# Shaping a minibinder against an Arc family protein

An asparagine sits among leucines and a methionine on one helix of the target, a polar spot in a largely greasy stripe. The target is an Arc family DNA-binding protein from Agrobacterium, and the binder is an 82-residue design that lays two helices along this stripe.

Target sequence: MTKKPISQPQDKFIVRLPDGLRERIRASAENQNRSMNADIVARLELSFEGQDLSGKVAYLEGMNDALGRTVRAFIDHLTQTPEGREAVLKAILTDEFSAAIPPDEGL

Starting binder: SEEKEEEKKLLGEMARELFEQGEELYELIVILADKVLKEIEESDDEDKEELKKKVEKIKESASKIYPGQIELYNEIIEIANQ

Predicted starting complex, target first:
């Protein structure tokens, strides 16, 4: 007689909920025509998937914002004098910057 | 689902545009930093060496950000194309 492996189709643990959250979950589950347990699992899975990709895109945007602020700071420094202003304008007119001066937002 | 696949495609397209913008921003930082360093070197400013150090630190900081953008972009595209 072979020993049958123990299977646990689902993990479980006890979660303490803040006041009112149980009712919000119950309403959500009822609206989605599913059990409270199914609603919780679905919401957690969606949160992790969205956070995985959407969060990475948001982080990439944040890195762009940091670089954009740096570009703006350099341009502001260079344009504090007439000589610097002329140098920036000359570089723009000769296409040295590839027309990639960031918009005046986020600096 | 089909809705989730459309979202992944949109996020991948956004990431591509962000990455291309980041490339241009990084190149601008390097060009502008080199121009500022040249201007400082040709000046008689009494705090010349301190200004150069500040600009070189900013350039160094940007050079640490850009490889991270490349890695993150490649990761996003790999996920989006699954």
């Amino acid at each position: 007689m072979t020993k049958k492996p123990i299977s646990q189709p689902q993990d479980k643990f006890i979660v303490r909920l803040p006041d009112g959250l149980r009712e919000r979950i119950r309403a959500s589950a009822e609206n989605q025509n599913r059990s409270m347990n199914a609603d919780i699992v679905a919401r957690l899975e969606l949160s992790f998937e969205g956070q995985d990709l959407s969060g990475k895109v948001a982080y990439l945007e944040g890195m762009n914002d940091a670089l954009g602020r740096t570009v703006r700071a350099f341009i502001d420094h260079l344009t504090q004098t007439p000589e610097g202003r002329e140098a920036v304008l000359k570089a723009i007119l000769t296409d040295e910057f590839s027309a990639a001066i960031p918009p005046d937002e986020g600096l | 689902s089909e809705e989730k696949e459309e979202e992944k495609k949109l996020l991948g397209e956004m990431a591509r545009e962000l990455f291309e913008q980041g490339e241009e921003l990084y190149e601008l930082i390097v060009i502008l930093a080199d121009k500022v360093l040249k201007e400082i070197e040709e000046s008689d400013d009494e705090d010349k060496e301190e200004l150069k150090k500040k600009v070189e630190k900013i350039k160094e900081s940007a050079s640490k950000i850009y490889p991270g953008q490349i890695e993150l972009y490649n990761e996003i595209i790999e996920i989006a194309n699954q």

Every structure here, like every gain, loss or tie, is a computed estimate rather than a measurement. Each candidate is made from the reference, the best design so far, and compared with it. Mutations are always in the binder, and the partners a binder residue touches always belong to the target.

## Candidate 1

Binder Leu25 lies against target Leu67, Val71 and their neighbours, Val36 meets Phe74, His77 and Leu78, Glu39 grazes Leu78, and Gln69 hydrogen-bonds to Asn64. What do Leu25Ile, Val36Ile, Glu39Gln and Gln69Met do?

The candidate ranks far worse, and the starting design remains the reference. No reliable binding arrangement emerges, so contacts cannot say which mutation is responsible.

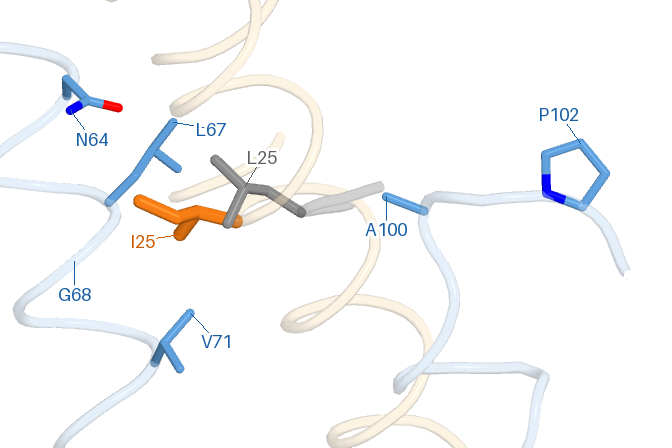
Leu25Ile near target Asn64, Leu67 and Val71, with the old side chain gray, the new one orange and target residues blue. Only one of the repeated predictions is pictured each time, with dashes for its possible hydrogen bonds; the text follows the consensus of the predictions, so the two can differ.

## Candidate 2

What happens when Val36Ala alone trims the side chain facing target Phe74, His77 and Leu78?

The ranking is about the same, and the mutation is not kept. Alanine only brushes Leu78, which suggests that the valine's packing is dispensable here.

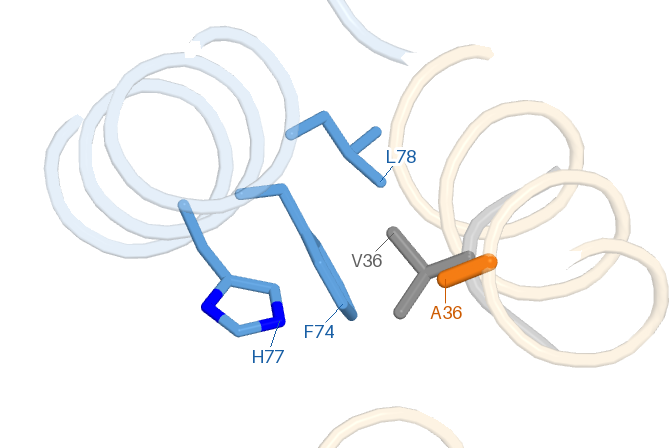
Val36Ala beside target Phe74, His77 and Leu78.

## Candidate 3

On the binder's second helix, Ile76 nestles among target Leu53, Lys56, Val57 and Leu60. How does Ile76Glu fare?

It is expected to be a far weaker binder and is dropped. The complex cannot be modelled with confidence. Burying a carboxylate among hydrophobic side chains probably costs more than pairing with Lys56 could repay.

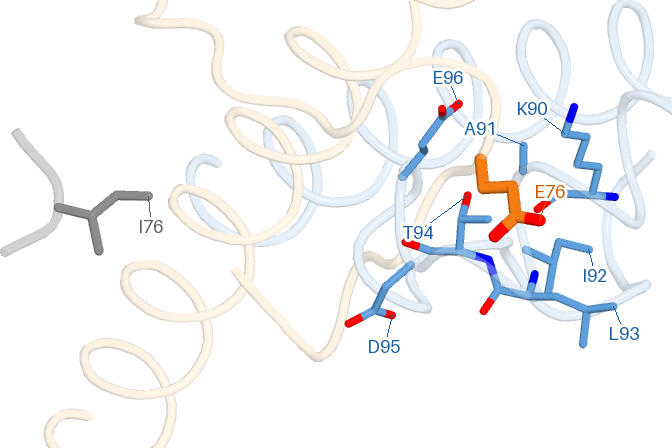
Ile76Glu, with the variant laid onto the earlier pose and target residues Lys90 through Glu96 drawn.

## Candidate 4

Glu24, on the binder's first helix, has no lasting contact with the target. Does reversing its charge with Glu24Arg matter?

The modelled interface improves, and this becomes the reference. Arginine lightly touches target Glu96, Phe97 and Ala100. With so little packing, the likely benefit is electrostatic: a positive charge replaces a negative one near an acidic stretch.

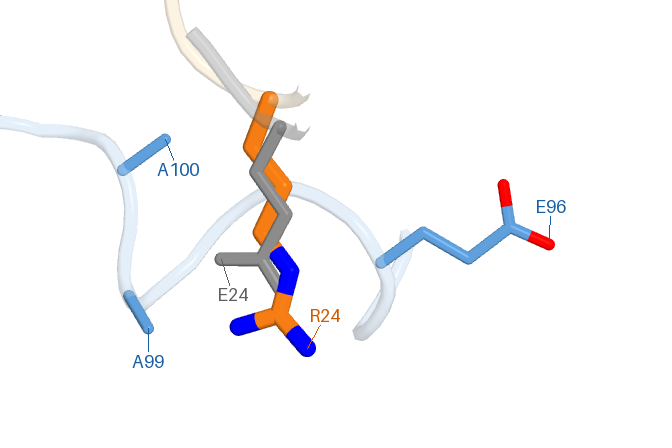
Glu24Arg with target Glu96, Ala99 and Ala100.

## Candidate 5

Binder Glu27 rests on target Phe97, close to the like charge of Glu96. What comes of Glu27Trp?

The result is essentially a tie, so glutamate stays. Tryptophan settles on Ala100 instead, while binder Lys35 loses its packing with Leu78. Any relief from repulsion may be offset by the contacts given up.

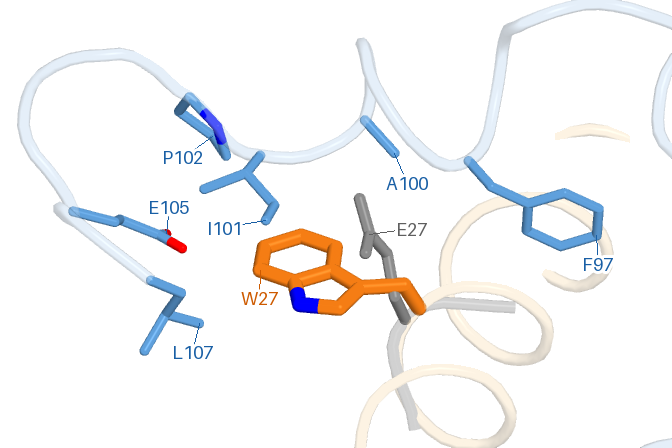
Glu27Trp with target Phe97, Ala100, Ile101 and Pro102.

## Candidate 6

Binder Lys4 and Glu7 have no steady partners, Leu11 covers target Leu53, Ser54 and Val57, and Gln69 meets Leu60 and Met63 while hydrogen-bonding to Asn64. What follows from Lys4Leu, Glu7Leu, Leu11Tyr and Gln69Met?

This is expected to be a stronger binder, and all four mutations are carried forward. Both new leucines reach target Leu46, and binder Glu3 gains a salt bridge to Arg34. Tyr11 keeps the old partners. Met69 packs against Asn64, which gains a hydrogen bond to the backbone of binder Gly22.

Extending the hydrophobic interface to Leu46 is a plausible cause, though no mutation is isolated. Gln69Met, also present in candidate 1, is evidently acceptable in this company.

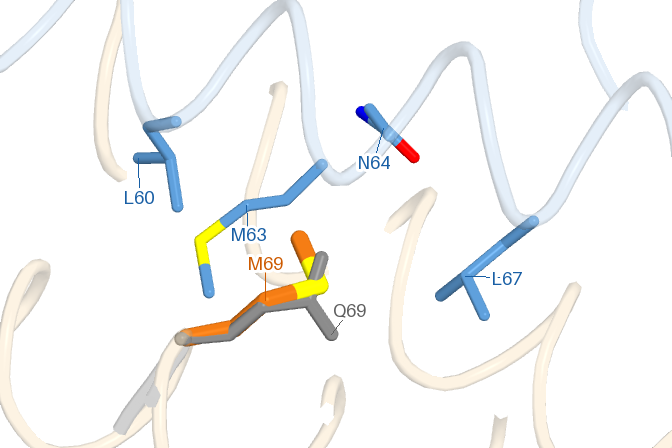
Gln69Met beside target Leu60, Met63 and Asn64, with the old binder laid onto the new pose.

## Candidate 7

Binder Tyr11 and Ile79 both touch target Leu53, Leu25 covers Leu67, Gly68 and Val71, and Val36 sits by Phe74. What is the effect of Tyr11Trp, Leu25Phe, Val36Leu and Ile79Asn?

The candidate ranks worse and is set aside. The binder docks differently, roughly end for end: Trp11 meets His77, Phe25 meets Ala66, Leu36 meets Lys56 and Val57, and Asn79 grazes Leu78. Three enlarged side chains on one helix may fit the original arrangement poorly.

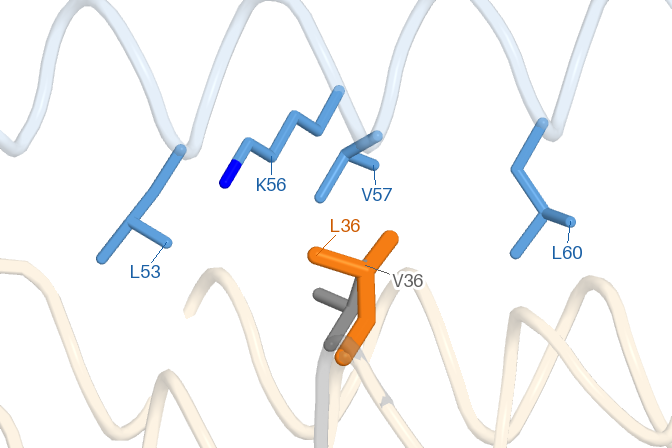
Val36Leu with target Lys56 and Val57, the old binder overlaid on the new pose.

## Candidate 8

Binder Leu18 touches target Leu60 and Glu61, Lys53 has no steady contact, Ile65 meets Met63 and Leu67, and Met69 meets Leu60, Met63 and Asn64. Where do Leu18Lys, Lys53Ala, Ile65Lys and Met69Gln lead?

The ranking hardly moves, and the reference stands. Lys18 preserves the leucine's contacts, perhaps because its long stem can pack while its charge suits Glu61. Ala53 stays clear of the target, Lys65 lets go, and Gln69 loses Asn64. Position 65 therefore seems to be a minor contributor, unless another mutation compensates.

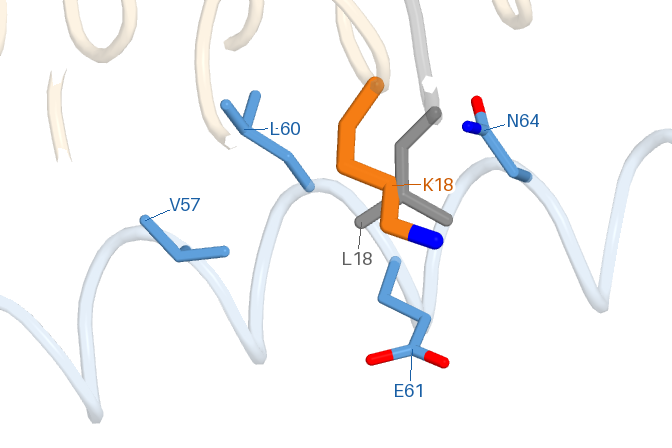
Leu18Lys among target Val57, Leu60, Glu61 and Asn64.

## Candidate 9

Binder Leu4 contacts target Leu46 and Glu49, Leu18 contacts Leu60 and Glu61, Val36 lies by Phe74, and Glu39 hydrogen-bonds to His77. How do Leu4Ala, Leu18Asp, Val36Met and Glu39Gln compare?

The modelled interface deteriorates, and none is retained. Ala4 scarcely reaches its partners, Asp18 puts a negative charge beside Glu61, and Gln39 loses the hydrogen bond, while Met36 keeps the valine's contacts. Lost packing and charge repulsion are both plausible causes.

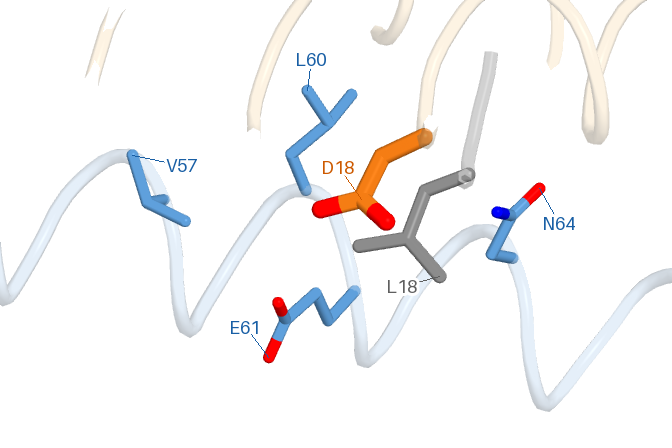
Leu18Asp among target Val57, Leu60, Glu61 and Asn64.

## Candidate 10

Binder Met14 touches target Val57, Arg24 now forms a salt bridge with Asp95, Leu25 covers Leu67, Gly68 and Val71, and Ile65 meets Met63 and Leu67. What do Met14Phe, Arg24Lys, Leu25Ile and Ile65Phe yield?

A weaker binder is expected, so the reference holds. Both phenylalanines retain the old partners, but Lys24 trades the salt bridge for contact with Ala99 and Ala100, and Ile25 loses Gly68 and Val71. Isoleucine branches nearer the backbone than leucine and may fit less well here. That would agree with candidate 1, although neither tests it alone.

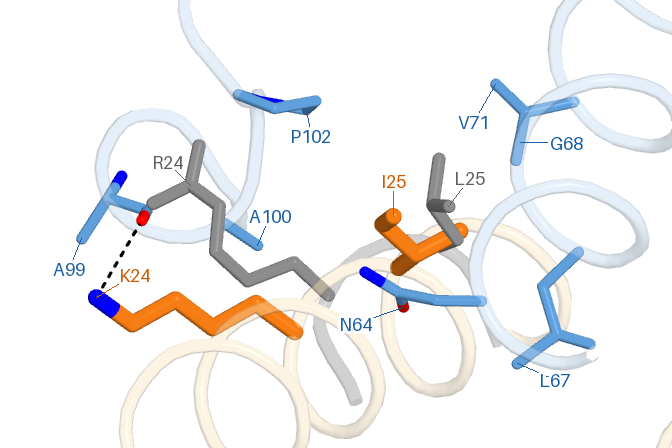
Leu25Ile and Arg24Lys with target Leu67, Val71, Ala99, Ala100 and Pro102.

## Candidate 11

Binder Leu18 makes a backbone hydrogen bond to target Asn64, which Gln21 grazes. Ile29 meets Leu67, Thr70 and Val71, and Leu72 meets Lys56, Tyr59 and Leu60. What about Leu18His, Gln21Glu, Ile29Leu and Leu72Lys?

This set ranks worse and is discarded. Glu21 packs against Asn64, but His18 loses the hydrogen bond and Leu29 loses Leu67. Lys72 keeps its packing while bringing a positive charge close to Lys56. Any of these last three changes could contribute.

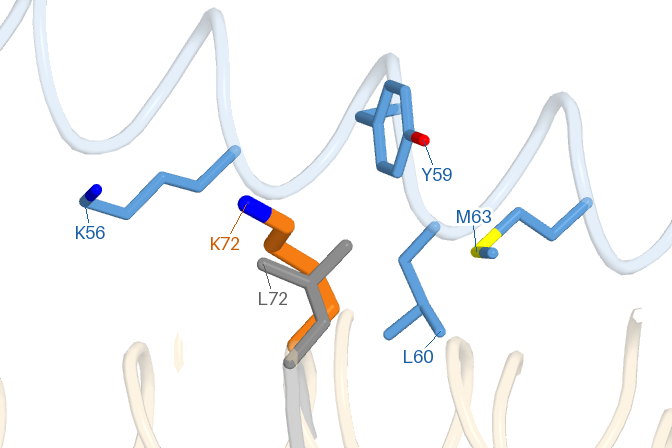
Leu72Lys beside target Lys56, Tyr59 and Leu60.

## Candidate 12

Binder Val55 touches target Phe74 from the second helix. What does the much larger side chain of Val55Trp do?

It ranks about level with the reference and is not adopted. Tryptophan spreads over Ala73, Phe74 and His77, so there appears to be room, but the contacts do not explain why the extra packing earns nothing.

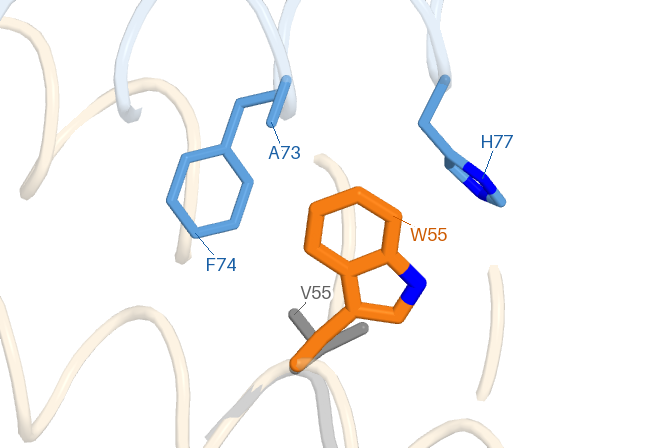
Val55Trp with target Ala73, Phe74 and His77.

## Candidate 13

Binder Glu3 and Glu75 form salt bridges with target Arg34 and Lys56, respectively. Met14 touches Val57, and Ala15 just reaches Leu60. What results from Glu3Gln, Met14Gln, Ala15Tyr and Glu75Asp?

The modelled interface deteriorates sharply, and the reference is unchanged. Both salt bridges vanish, presumably because glutamine lacks the charge and aspartate the reach. Gln14 still touches Val57. Tyr15 presses against Lys56, Val57 and Leu60 and may act as a wedge, since binder Gly22 also loses its hydrogen bond to Asn64. These effects cannot be separated.

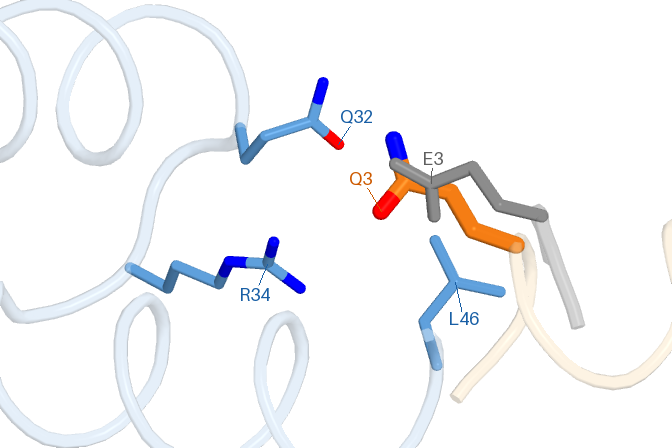
Glu3Gln with target Gln32, Arg34 and Leu46.

## Candidate 14

Binder Arg24 pairs with target Asp95, Leu32 and Val36 share Phe74 and Leu78, and Glu39 hydrogen-bonds to His77. How does the design respond to Arg24Met, Leu32Ile, Val36Ala and Glu39Gly?

It ranks worse, and the mutations are dropped. Met24 and Gly39 have no steady partners, Ile32 keeps only Phe74, and Ala36 only Leu78. Val36Ala was neutral alone in an earlier background, so the cause probably lies in the other mutations or in the combined loss.

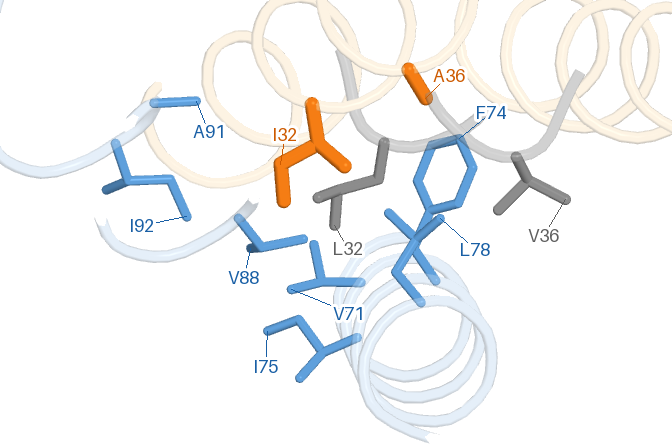
Leu32Ile and Val36Ala near target Val71, Phe74, Ile75 and Leu78.

## Candidate 15

Binder Tyr11 covers target Leu53, Ser54 and Val57, Leu25 and Ile65 share Leu67, and Leu72 meets Lys56, Tyr59 and Leu60. What changes with Tyr11Trp, Leu25Met, Ile65Leu and Leu72Met?

The candidate is expected to be a weaker binder and is not kept. Met25 exchanges Gly68 for Asn64, and binder Met69 shifts from Asn64 to Leu67, while the other mutated positions keep their partners. These small differences offer no clear explanation.

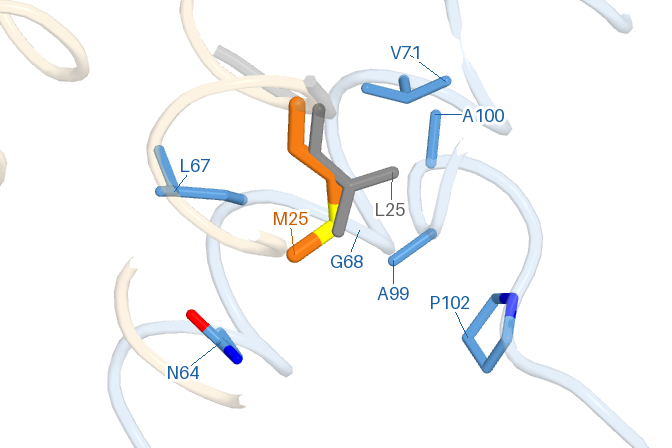
Leu25Met with target Asn64, Leu67, Gly68 and Val71.

## Candidate 16

Binder Lys8 grazes target Leu53, Lys35 rests on Leu78 and Ala87, Leu72 meets Lys56, Tyr59 and Leu60, and Ile79 touches Leu53 and Lys56. How do Lys8Arg, Lys35Ile, Leu72Thr and Ile79Arg fare?

The candidate ranks better and becomes the reference. Arg8 forms a salt bridge with target Glu49, and Arg79 bridges to both Glu49 and Asp52, despite lying near the like charge of Lys56. Ile35 and Thr72 keep their predecessors' partners. Engaging this acidic patch from both helices is the likeliest benefit, though the four mutations are only tested together.

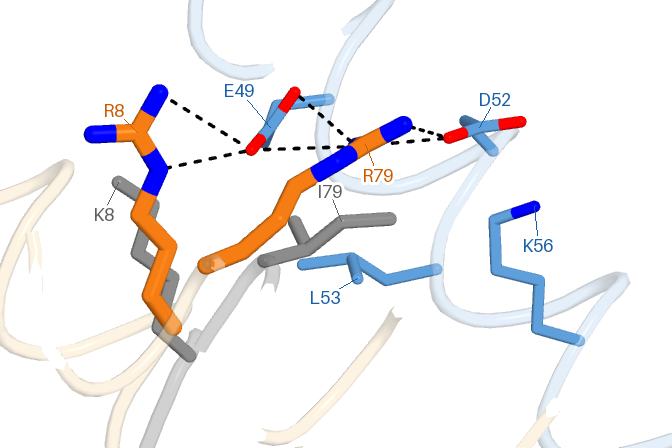
Ile79Arg and Lys8Arg with target Glu49, Asp52, Leu53 and Lys56.

## Candidate 17

In this reference, binder Glu27 lies against target Phe97. What does Glu27Ala do?

The ranking is essentially unchanged, and glutamate is retained. Alanine merely brushes Ala100. With both tryptophan and alanine tolerated, this position seems to have little influence.

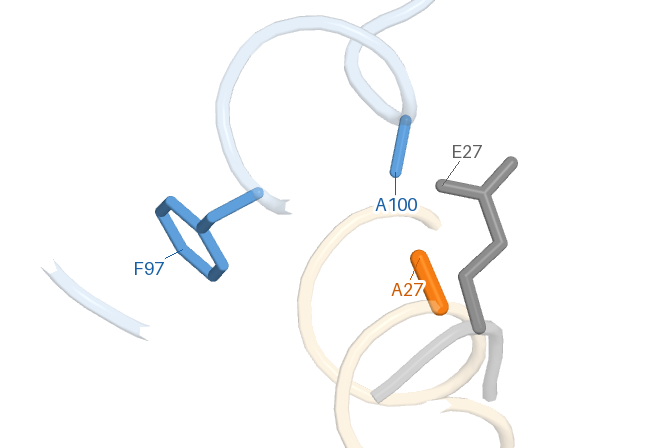
Glu27Ala beside target Phe97 and Ala100.

## Candidate 18

Binder Ala62 makes only faint contact with target Leu67. Does Ala62Asn make a difference?

The two designs rank about equally, so alanine stays. Asparagine reaches Leu67 and Thr70, but the cost of shielding its amide from water may cancel the added packing.

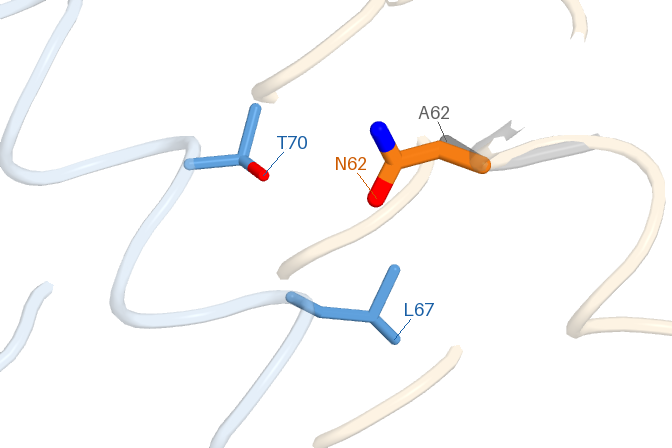
Ala62Asn beside target Leu67 and Thr70.

## Candidate 19

Binder Tyr11 covers target Leu53, Ser54 and Val57, Gln21 hydrogen-bonds to Asn64, and Ala15 and Gly68 graze Leu60 and Tyr59, respectively. What comes of Tyr11Ile, Ala15Pro, Gln21Arg and Gly68Glu?

The modelled interface deteriorates, and the reference stands. Arg21 keeps the Asn64 hydrogen bond and adds one to the backbone of Ala100, while Glu68 forms one with Tyr59. However, Ile11 retains only Leu53, and binder Gly22 loses its bond to Asn64. Those losses, together with a helix-disrupting proline, may outweigh the gains.

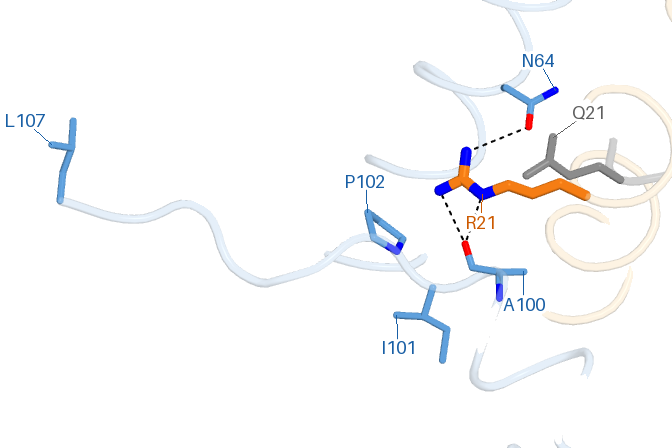
Gln21Arg with target Asn64, Ala100, Ile101 and Pro102.

## The resulting design

Candidate 16 is the best overall. It ranks far better than the start and has a confidently predicted interface. It carries Lys4Leu, Glu7Leu, Lys8Arg, Leu11Tyr, Glu24Arg, Lys35Ile, Gln69Met, Leu72Thr and Ile79Arg.

Final binder: SEELEELRKLYGEMARELFEQGERLYELIVILADIVLKEIEESDDEDKEELKKKVEKIKESASKIYPGMIETYNEIIERANQ

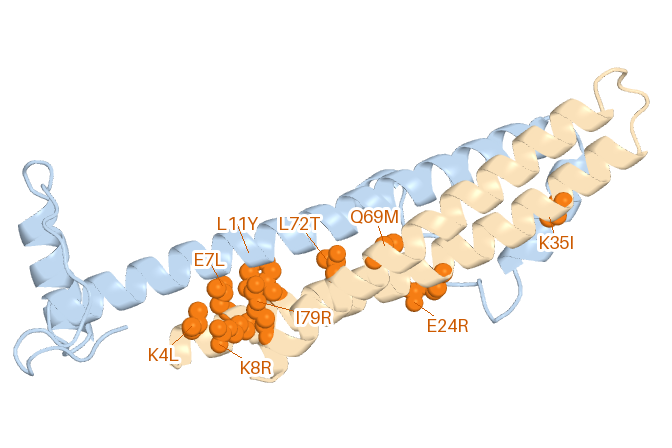
The final complex, with the target pale blue, the binder pale orange and side chains that differ from the start as orange spheres.

## What this target wants

The predictions favor a long hydrophobic face. Binder Leu4 and Leu7 cover target Leu46, Tyr11 and Ile76 surround Leu53, and Leu25, Leu28, Ile29 and Leu32 follow the stripe from Leu67 to Ile75. The evidence is most direct at position 76, where glutamate alone is very costly. Every candidate replacing Leu25 or Tyr11 also ranks worse, though always with other mutations present. Midway along, target Asn64 finds hydrogen bonds with binder Gln21 and the backbone at positions 18 and 22.

Around this face, the predictions favor long side chains of complementary charge: arginine at binder positions 8 and 79 for target Glu49 and Asp52, arginine at 24 near Asp95 and Glu96, and glutamate at 3 and 75 for Arg34 and Lys56. Of these, only Arg24 is tested alone.

The modelled results argue against burying a charge at binder position 76 and, less directly, against an acid at 18, lysine at 72, and bulk or proline at 15. Single mutations at 27, 36, 55 and 62 make little difference, so adding contact does not by itself raise predicted affinity.